Client: The target is a PadR family transcriptional regulator from Micrococcales: MVLGFLPLALRGIGSLRVHIDKDLVAASATPLVLGILADGDLHGYAILKRVGELSQGRMQWTDGMLYPLLHRLERNGWVCAEWGVSDAGRKRKHYALTASGREALVQRQAQWDVVADALRQVWNTLQAPGTAGAWA

The starting antibody Fv, numbered sequentially along each chain, is: VH: QVQLQQSGAELVRAGSSVKMSCKASGYTFTDAYMNWVKQRPGQGLEWIGYILPVSGDTSYNEKFKGKTTLTVDRSSSTAYMQLRSLTSEDAAVYFCARRAMDYPKEGGNAFDSWGQGTTLTVSS VL: DIQMTQTTSSLSASLGDRVTISCRASQDIGKFLNWYQQKPDGTVKLLIYYASNLQSGVPSRFSGSGSGTDYSLTISNLEHEDIATYFCQQYQPFSRTFGGGTKLEIK

Predicted structure:
């Protein structure tokens, strides 16, 4: 098992940034939002803030990305939504994970585990020319 | 035009169960929430809970947990409410009411269509 | 729980009158309030959402106002079809409570 694929992020080189392509953001957005809501109900601003925190600032989502996704999740039955007043007294739409959304999260986690394992196996063979496939 | 057609009046013995229906038409059944509301004379209206027909997921007012079960049949666009262990306190008119997902941006929690109500009488 | 109070349980007025029905919340509800009409035959319809927005298909003689804890439904130029009971309803996530209703009759 080789974990060297993120050495720059682990070394804390402060001036370097990792750009996350839109395709990768789009592919991960659903399991990320469902996972965030698994800890409890949140309004949309709190979800945006949580995405930034989990990515250590390297993913900065916008309202224009998040809210269409949340609408799609509601129409799939994976979240439910209600207007209300937040803790700070502001008018916000609140989102909660449904039981079906929790099942969808589990399925997406399993799919991502398959993809991640396949990628790691391929990338492990790139680490040491001449010893490809010997290291696990 | 949205219509919610509820099943007819029920007379049921105390201690037993009843299941009433709400058939929806005029919209895509899975694109909205279905709510249930209790009305007793002189007691006003009480929200019971909702079901999300696309998934069958429910949310209940705590007062009605254990008393009520909400279900749907998507193929017939019909929502059901079952009440168990009936007492005189359950005698009321029960409404189904739709809440759209795409309601206007400033307050889309309104019940924008209501069924005609089902009257439940409980005999001892 | 947020309590909704409609102090006037019954109200009589004449055709053509302007009528105001009041609703008070036990705490600030931020205009998250709807108004419903229940006809004598028991049928219910939405009149006003988010305190002041008129639902599609509702006559413009109905209007809503208010903020904080105090809200009103106003019916201008009262018509016979307005004989009904009027309910306010607050909504917050996981909380919906109704006022006790105001029955409107025409003299």
């Amino acid at each position: 098992m080789v974990l060297g694929f993120l050495p720059l992020a682990l070394r804390g080189i402060g001036s370097l940034r990792v750009h996350i392509d839109k395709d990768l953001v789009a592919a991960s957005a659903t399991p990320l939002v469902l996972g965030i809501l698994a800890d409890g109900d949140l309004h949309g601003y709190a979800i945006l803030k949580r995405v930034g925190e989990l990515s250590q600032g390297r993913m900065q989502w916008t309202d224009g990305m998040l809210y269409p996704l949340l609408h799609r999740l509601e129409r799939n039955g994976w979240v439910c939504a209600e207007w209300g007043v937040s803790d700070a007294g502001r008018k916000r739409k609140h989102y909660a994970l449904t039981a079906s959304g929790r099942e969808a999260l589990v399925q997406r986690q399993a799919q991502w585990d398959v993809v991640a394992d396949a990628l790691r196996q391929v990338w492990n063979t790139l680490q040491a020319p001449g010893t490809a496939g010997a290291w696990a | 035009q949205v219509q919610l057609q509820q099943s007819g009046a029920e007379l049921v013995r105390a201690g037993s169960s009843v299941k009433m229906s709400c058939k929806a038409s005029g919209y895509t059944f899975t694109d909205a929430y279905m709510n249930w509301v209790k009305q007793r004379p002189g007691q006003g209206l009480e929200w019971i809970g909702y079901i999300l027909p696309v998934s069958g997921d429910t949310s209940y007012n705590e007062k009605f947990k254990g008393k009520t079960t909400l279900t749907v049949d998507r193929s017939s666009s019909t929502a059901y409410m079952q009440l168990r262990s009936l007492t005189s306190e359950d005698a009321a008119v029960y409404f189904c009411a739709r809440r759209a997902m795409d309601y206007p941006k400033e307050g889309g929690n309104a019940f924008d269509s209501w069924g005609q109500g089902t009257t439940l009488t409980v005999s001892s | 729980d947020i309590q909704m109070t409609q102090t006037t349980s019954s109200l009589s007025a004449s055709l053509g009158d302007r009528v105001t029905i009041s609703c008070r919340a036990s705490q600030d509800i931020g205009k998250f309030l709807n108004w419903y009409q229940q006809k004598p035959d028991g049928t219910v319809k939405l009149l006003i959402y988010y305190a002041s927005n008129l639902q599609s298909g509702v006559p413009s003689r109905f209007s809503g106002s208010g903020s904080g804890t105090d809200y009103s439904l106003t019916i201008s130029n009262l018509e016979h079809e307005d004989i009904a009971t009027y309910f306010c309803q607050q909504y917050q996530p996981f909380s919906r409570t109704f006022g006790g209703g105001t029955k409107l009759e025409i003299k």

Consultant: All structures and binding changes here are computed predictions, unconfirmed by measurement.

Client: The first round is H:M101H/H:N109I/L:F32H, with H: and L: marking antibody chains and target residues unprefixed. What do the original residues touch?

Consultant: H:Met101 rests against Glu74 and Arg75, H:Asn109 hydrogen-bonds to Trp83's backbone, and L:Phe32 covers Trp83 through Val85 and Lys91. The variant is predicted to bind far worse. No reliable pose emerges, so new contacts are unknown, but the more polar histidines may pack less well.

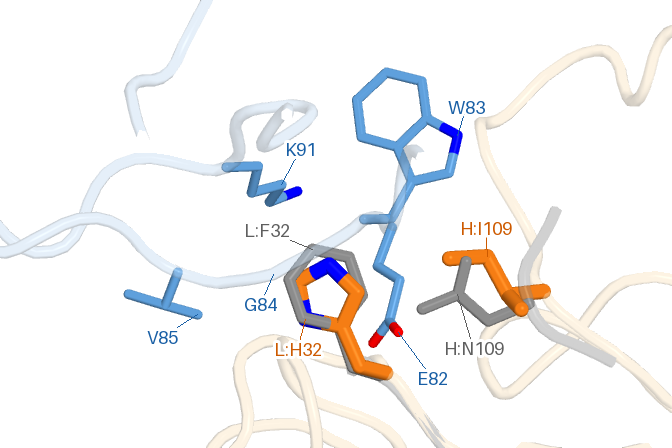
L:F32H and H:N109I are overlaid on the parent's pose near Trp83, with old side chains gray, new ones orange and target residues blue. Dashes in these pictures mark polar contacts in a single prediction; the text follows the consensus of the predictions, so the two can differ.

Client: What about H:D31Y/H:M101R/L:P93D?

Consultant: H:Asp31 forms a salt bridge with Arg75, which H:Met101 also touches, while L:Pro93 meets Trp83, Gly84 and His94. Predicted affinity falls sharply. The pose is uncertain, but removing a negative charge and adding a positive one near Arg75 is plausibly unfavorable.

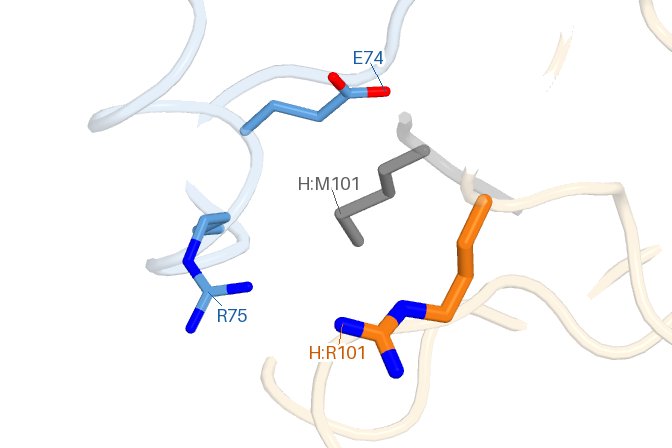
H:M101R is overlaid on the parent's pose beside Glu74 and Arg75.

Client: And H:Y33R/H:V54Q/H:D57W?

Consultant: H:Tyr33 hydrogen-bonds to Glu74 and Ala81's backbone, H:Val54 touches Asn76, and H:Asp57 bonds with Thr98, Ala99 and Ser100. This is predicted to be very damaging, leaving no dependable pose. Tryptophan cannot accept hydrogen bonds as aspartate does, which may contribute.

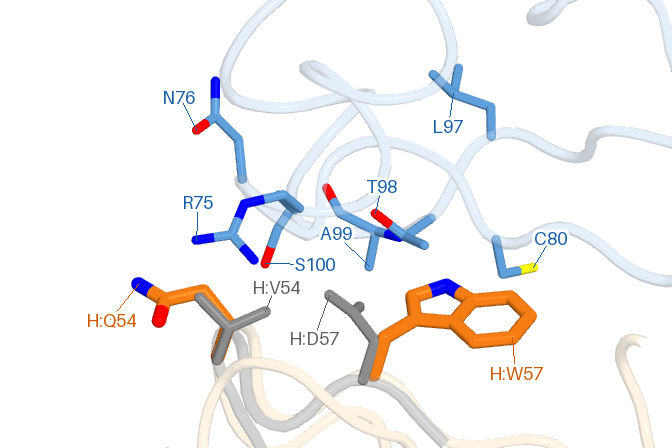
H:D57W and H:V54Q are superimposed on the parent near Asn76, Thr98 and Ser100.

Client: How does H:D31W/H:N109G/L:Y91F fare?

Consultant: H:Asp31 pairs with Arg75, H:Asn109 lies against Glu82 and Trp83, and L:Tyr91 grazes Trp83. The mutations are expected to hurt badly. New contacts are unresolved, though losing the salt bridge is a possible cause.

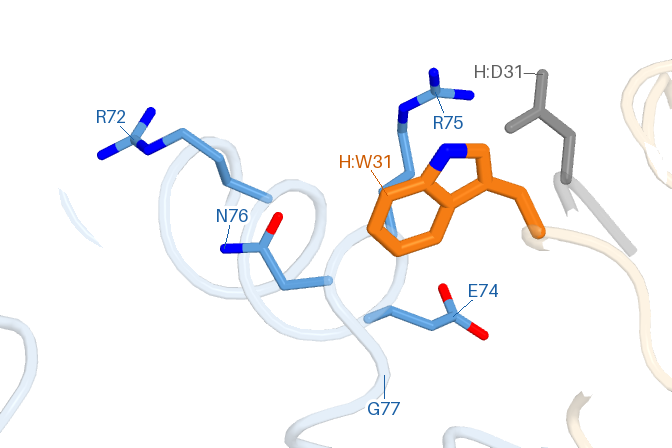
H:D31W is overlaid on the parent's pose near Arg75.

Client: What happens with H:K105S/H:G107P/H:N109S?

Consultant: In heavy CDR3, H:Lys105 and H:Gly107 brush Trp83, and H:Asn109 bonds to its backbone. The set is predicted to destabilize the complex greatly. Without a trustworthy pose, contacts cannot explain why.

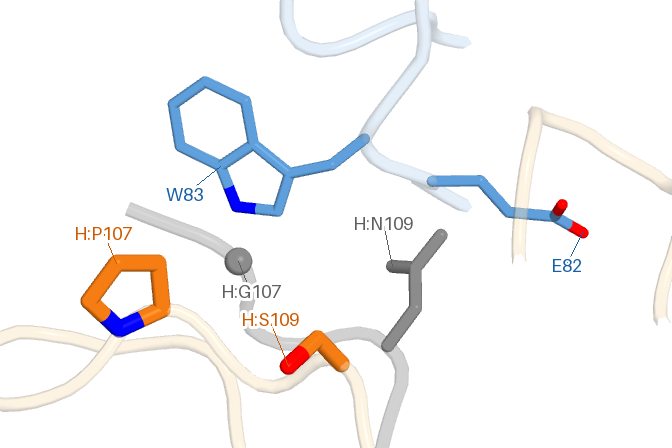
H:N109S and H:G107P are superimposed on the parent beside Glu82 and Trp83.

Client: And H:V54D/H:M101F/H:G108H?

Consultant: H:Val54 contacts Asn76, H:Met101 meets Glu74 and Arg75, and H:Gly108 skims Trp83. Predicted binding is much worse, with no settled pose. Charging a packing position or replacing a flexible glycine could be costly.

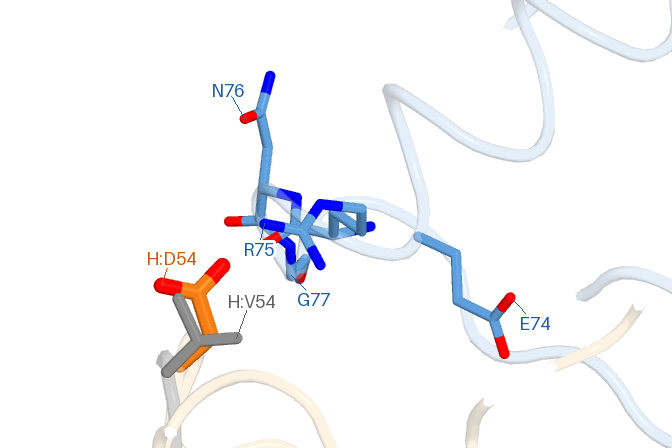
H:V54D is overlaid on the parent's pose near Asn76.

Client: What does H:G107Y/H:N109Q/L:Y50K do?

Consultant: H:Gly107 touches Trp83 lightly, H:Asn109 more closely, and L:Tyr50 leans on Lys91. A steep drop in affinity is predicted. The arrangement is unclear, but the new lysine might repel Lys91.

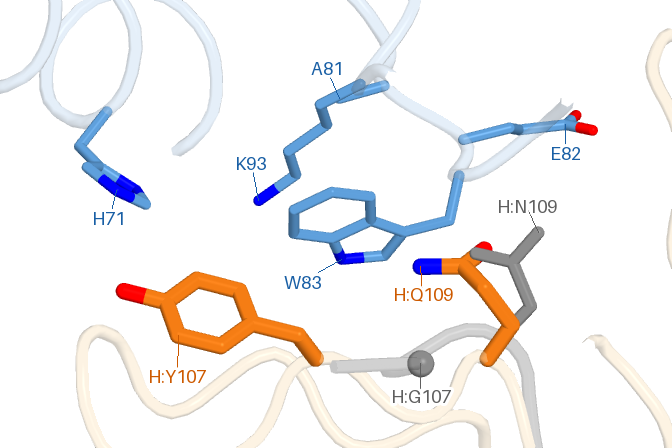
H:N109Q and H:G107Y are superimposed on the parent near Glu82 and Trp83.

Client: How about H:Y33R/L:Y50F/L:P93A?

Consultant: H:Tyr33 engages Glu74, Cys80 and Ala81, L:Tyr50 meets Lys91, and L:Pro93 sits against Trp83, Gly84 and His94. This round is expected to hurt severely and yields no reliable pose. Arginine may fail to reproduce the tyrosine's fit, despite complementing Glu74's charge.

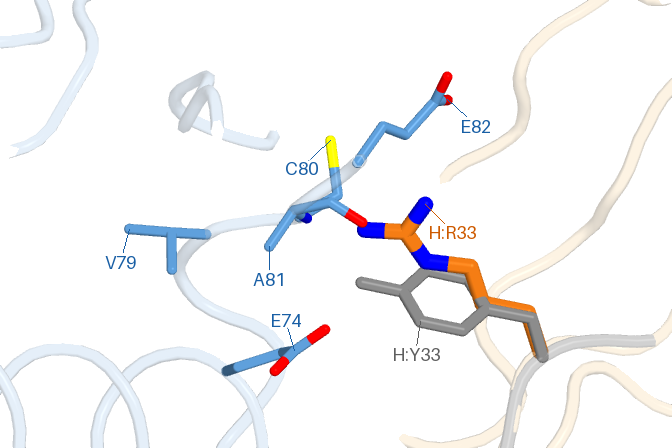
H:Y33R is overlaid on the parent's pose near Glu74, Cys80 and Ala81.

Client: And H:M101F/H:G107P/H:N109S?

Consultant: H:Met101 contacts Glu74 and Arg75, H:Gly107 grazes Trp83, and H:Asn109 bonds to that residue's backbone. Predicted affinity rises, and this becomes the parent. H:Phe101 keeps both helix contacts and H:Pro107 settles against Trp83, while H:Ser109 loses the bond and only brushes Glu82 and Trp83. Proline against an aromatic ring may compensate. All three mutations appeared in earlier losing sets, so their companions evidently matter.

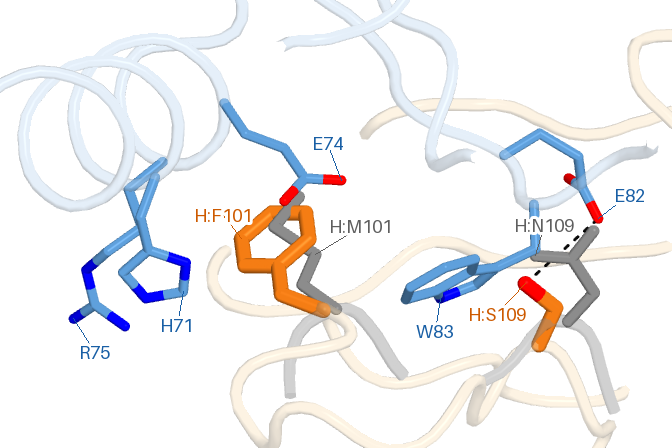
H:M101F and H:N109S appear with Glu74, Arg75, Glu82 and Trp83.

Client: What comes of H:L52I/H:P104E/L:Q92G?

Consultant: H:Leu52 rests on Gly77, H:Pro104 has no lasting contact, and L:Gln92 bonds to Val85's backbone. The set is predicted to be tolerated, with little change, so the parent stays. All three replacements make only glancing contacts, and L:Pro93 loses its packing against Trp83, suggesting the lost interactions are dispensable or offset.

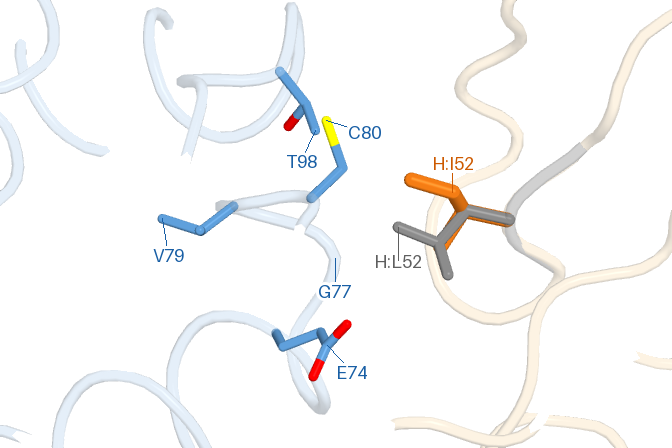
H:L52I appears with Gly77, Cys80 and Thr98.

Client: And H:D57I/H:Y103G/L:P93V?

Consultant: H:Asp57 bonds with Ala99 and Ser100, H:Tyr103 lacks a steady target partner, and L:Pro93 meets Trp83, Gly84 and His94. The variant is predicted to bind far worse. Its pose is unresolved, but isoleucine's inability to make those hydrogen bonds probably contributes.

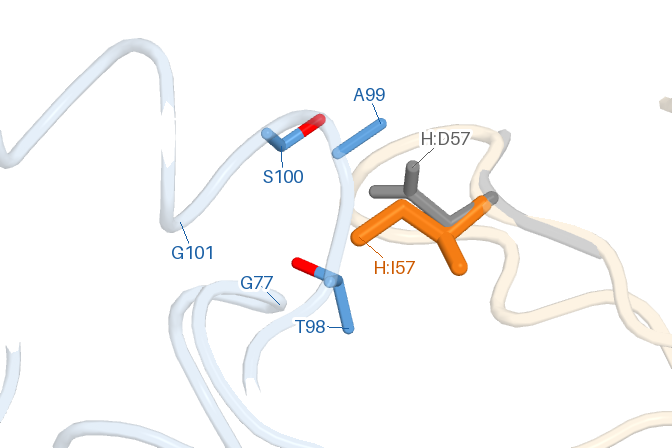
H:D57I is overlaid on the parent's pose near Thr98, Ala99 and Ser100.

Client: What about H:Y33I/H:V54W/H:F101T?

Consultant: H:Tyr33 engages Glu74, Cys80 and Ala81, H:Val54 touches Asn76, and H:Phe101 covers Glu74 and Arg75. Predicted affinity falls steeply, with no convincing pose. Removing two rings around Glu74 may leave that helix poorly covered.

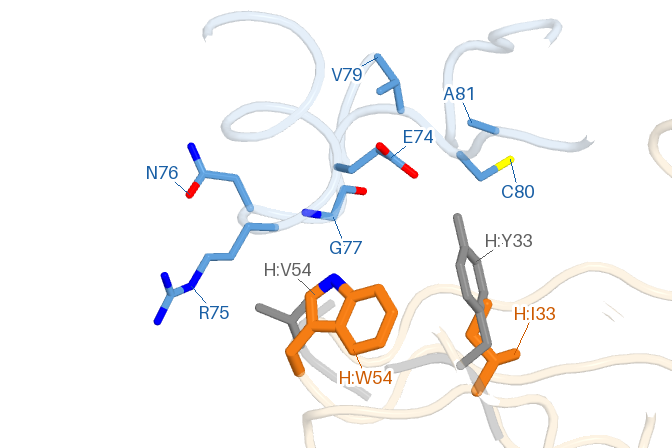
H:V54W and H:Y33I appear with Glu74, Asn76 and Cys80.

Client: How does H:S55N/L:G30N/L:Y91S compare?

Consultant: H:Ser55 sits against Gly77, L:Gly30 grazes Val85, and L:Tyr91 packs against Trp83 in this parent. The combination is expected to hurt. H:Asn55 gains hydrogen bonds to Ser100 and Gly77's backbone, and L:Asn30 meets Val85, but L:Ser91 scarcely reaches Trp83. Other contacts disappear, including L:Phe32 with Val85 and L:Tyr50's hydrogen bond to Lys91. Those losses may outweigh the added bonds.

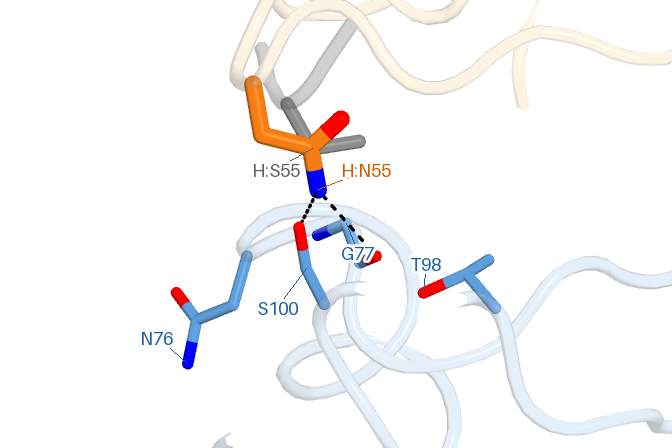
H:S55N appears with Gly77 and Ser100.

Client: And H:Y33V/H:Y50D/L:Y50W?

Consultant: H:Tyr33 bonds with Glu74 and Ala81, H:Tyr50 brushes Cys80, and L:Tyr50 bonds with Lys91. Replacing them is predicted to destabilize the complex severely. New contacts cannot be assigned, but losing the tyrosines' hydrogen bonds is a plausible cause.

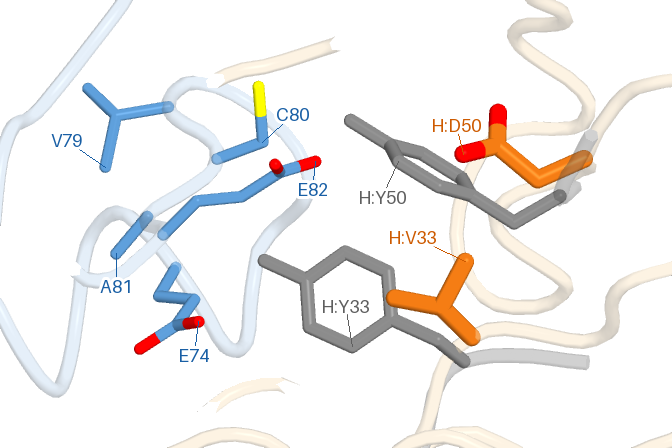
H:Y33V and H:Y50D appear with Glu74, Cys80 and Ala81.

Client: What happens with H:A100P/L:Y91H/L:Q92G?

Consultant: H:Ala100 has no persistent contact, L:Tyr91 lies against Trp83, and L:Gln92 bonds to Val85's backbone. The set is predicted to be advantageous and is kept. L:His91 retains the packing and adds a hydrogen bond to Trp83's backbone, L:Gly92 skims Glu82 through Gly84, and H:Pro100 still lacks steady contact. Elsewhere, H:Asp102 bonds to His71, H:Tyr50 packs against Cys80 and H:Ser109 against Glu82, while L:Pro93 loses its Trp83 packing. The new bonds or a stiffer heavy CDR3 may help, but no mutation is isolated.

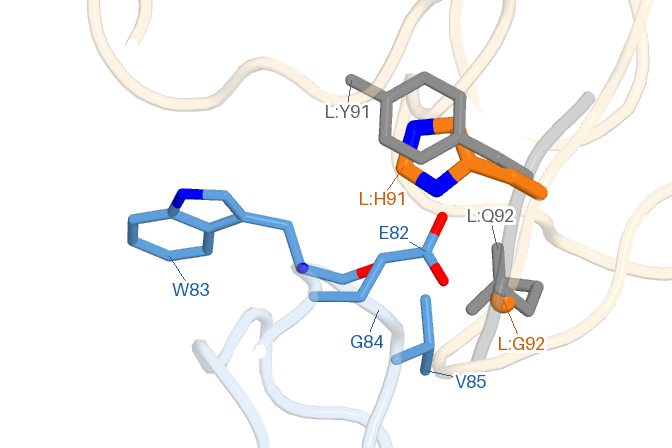
L:Q92G and L:Y91H appear with Glu82, Trp83, Gly84 and Val85.

Client: Which design is best overall?

Consultant: The one combining H:M101F/H:G107P/H:N109S with H:A100P/L:Y91H/L:Q92G, predicted to bind far better than the start: VH: QVQLQQSGAELVRAGSSVKMSCKASGYTFTDAYMNWVKQRPGQGLEWIGYILPVSGDTSYNEKFKGKTTLTVDRSSSTAYMQLRSLTSEDAAVYFCARRPFDYPKEPGSAFDSWGQGTTLTVSS VL: DIQMTQTTSSLSASLGDRVTISCRASQDIGKFLNWYQQKPDGTVKLLIYYASNLQSGVPSRFSGSGSGTDYSLTISNLEHEDIATYFCQQHGPFSRTFGGGTKLEIK

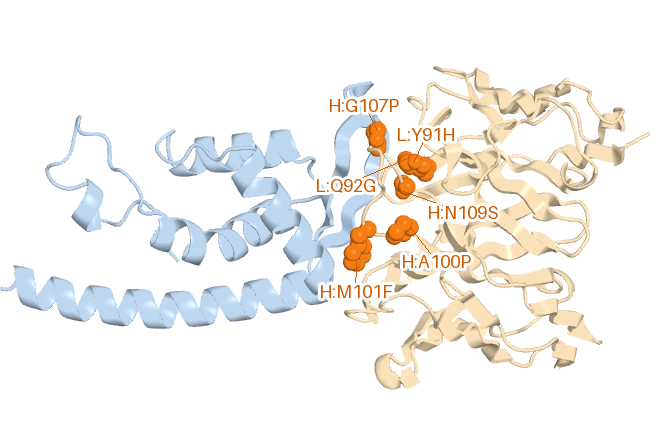
The final complex shows the target in pale blue, the binder in pale orange and the mutated side chains as orange spheres.

Client: What does this target want from a binder?

Consultant: The predictions favor rings for packing, flanked by well-placed polar groups. Around Glu74 and Arg75, that means H:Tyr33 with its hydroxyl and a hydrophobic H:Phe101, with acidic H:Asp31 and H:Asp102 pairing with Arg75. Ala99 and Ser100 suit a compact hydrogen-bond acceptor, H:Asp57.

Along the target's strand, H:Arg99 bonds to Ala81's backbone, while basic L:Arg96 and small, polar H:Ser109 engage Glu82. H:Pro107, L:Phe32 and L:His91 surround Trp83, and aromatic L:Phe94 spans Cys80 through Glu82 and His94 through Ala96.

The predictions disfavor replacing H:Tyr33, exchanging H:Asp31 or H:Asp57 for bulky uncharged residues, and shrinking light position 91 to serine. Mutations always come in threes here, so these preferences are inferences from combinations.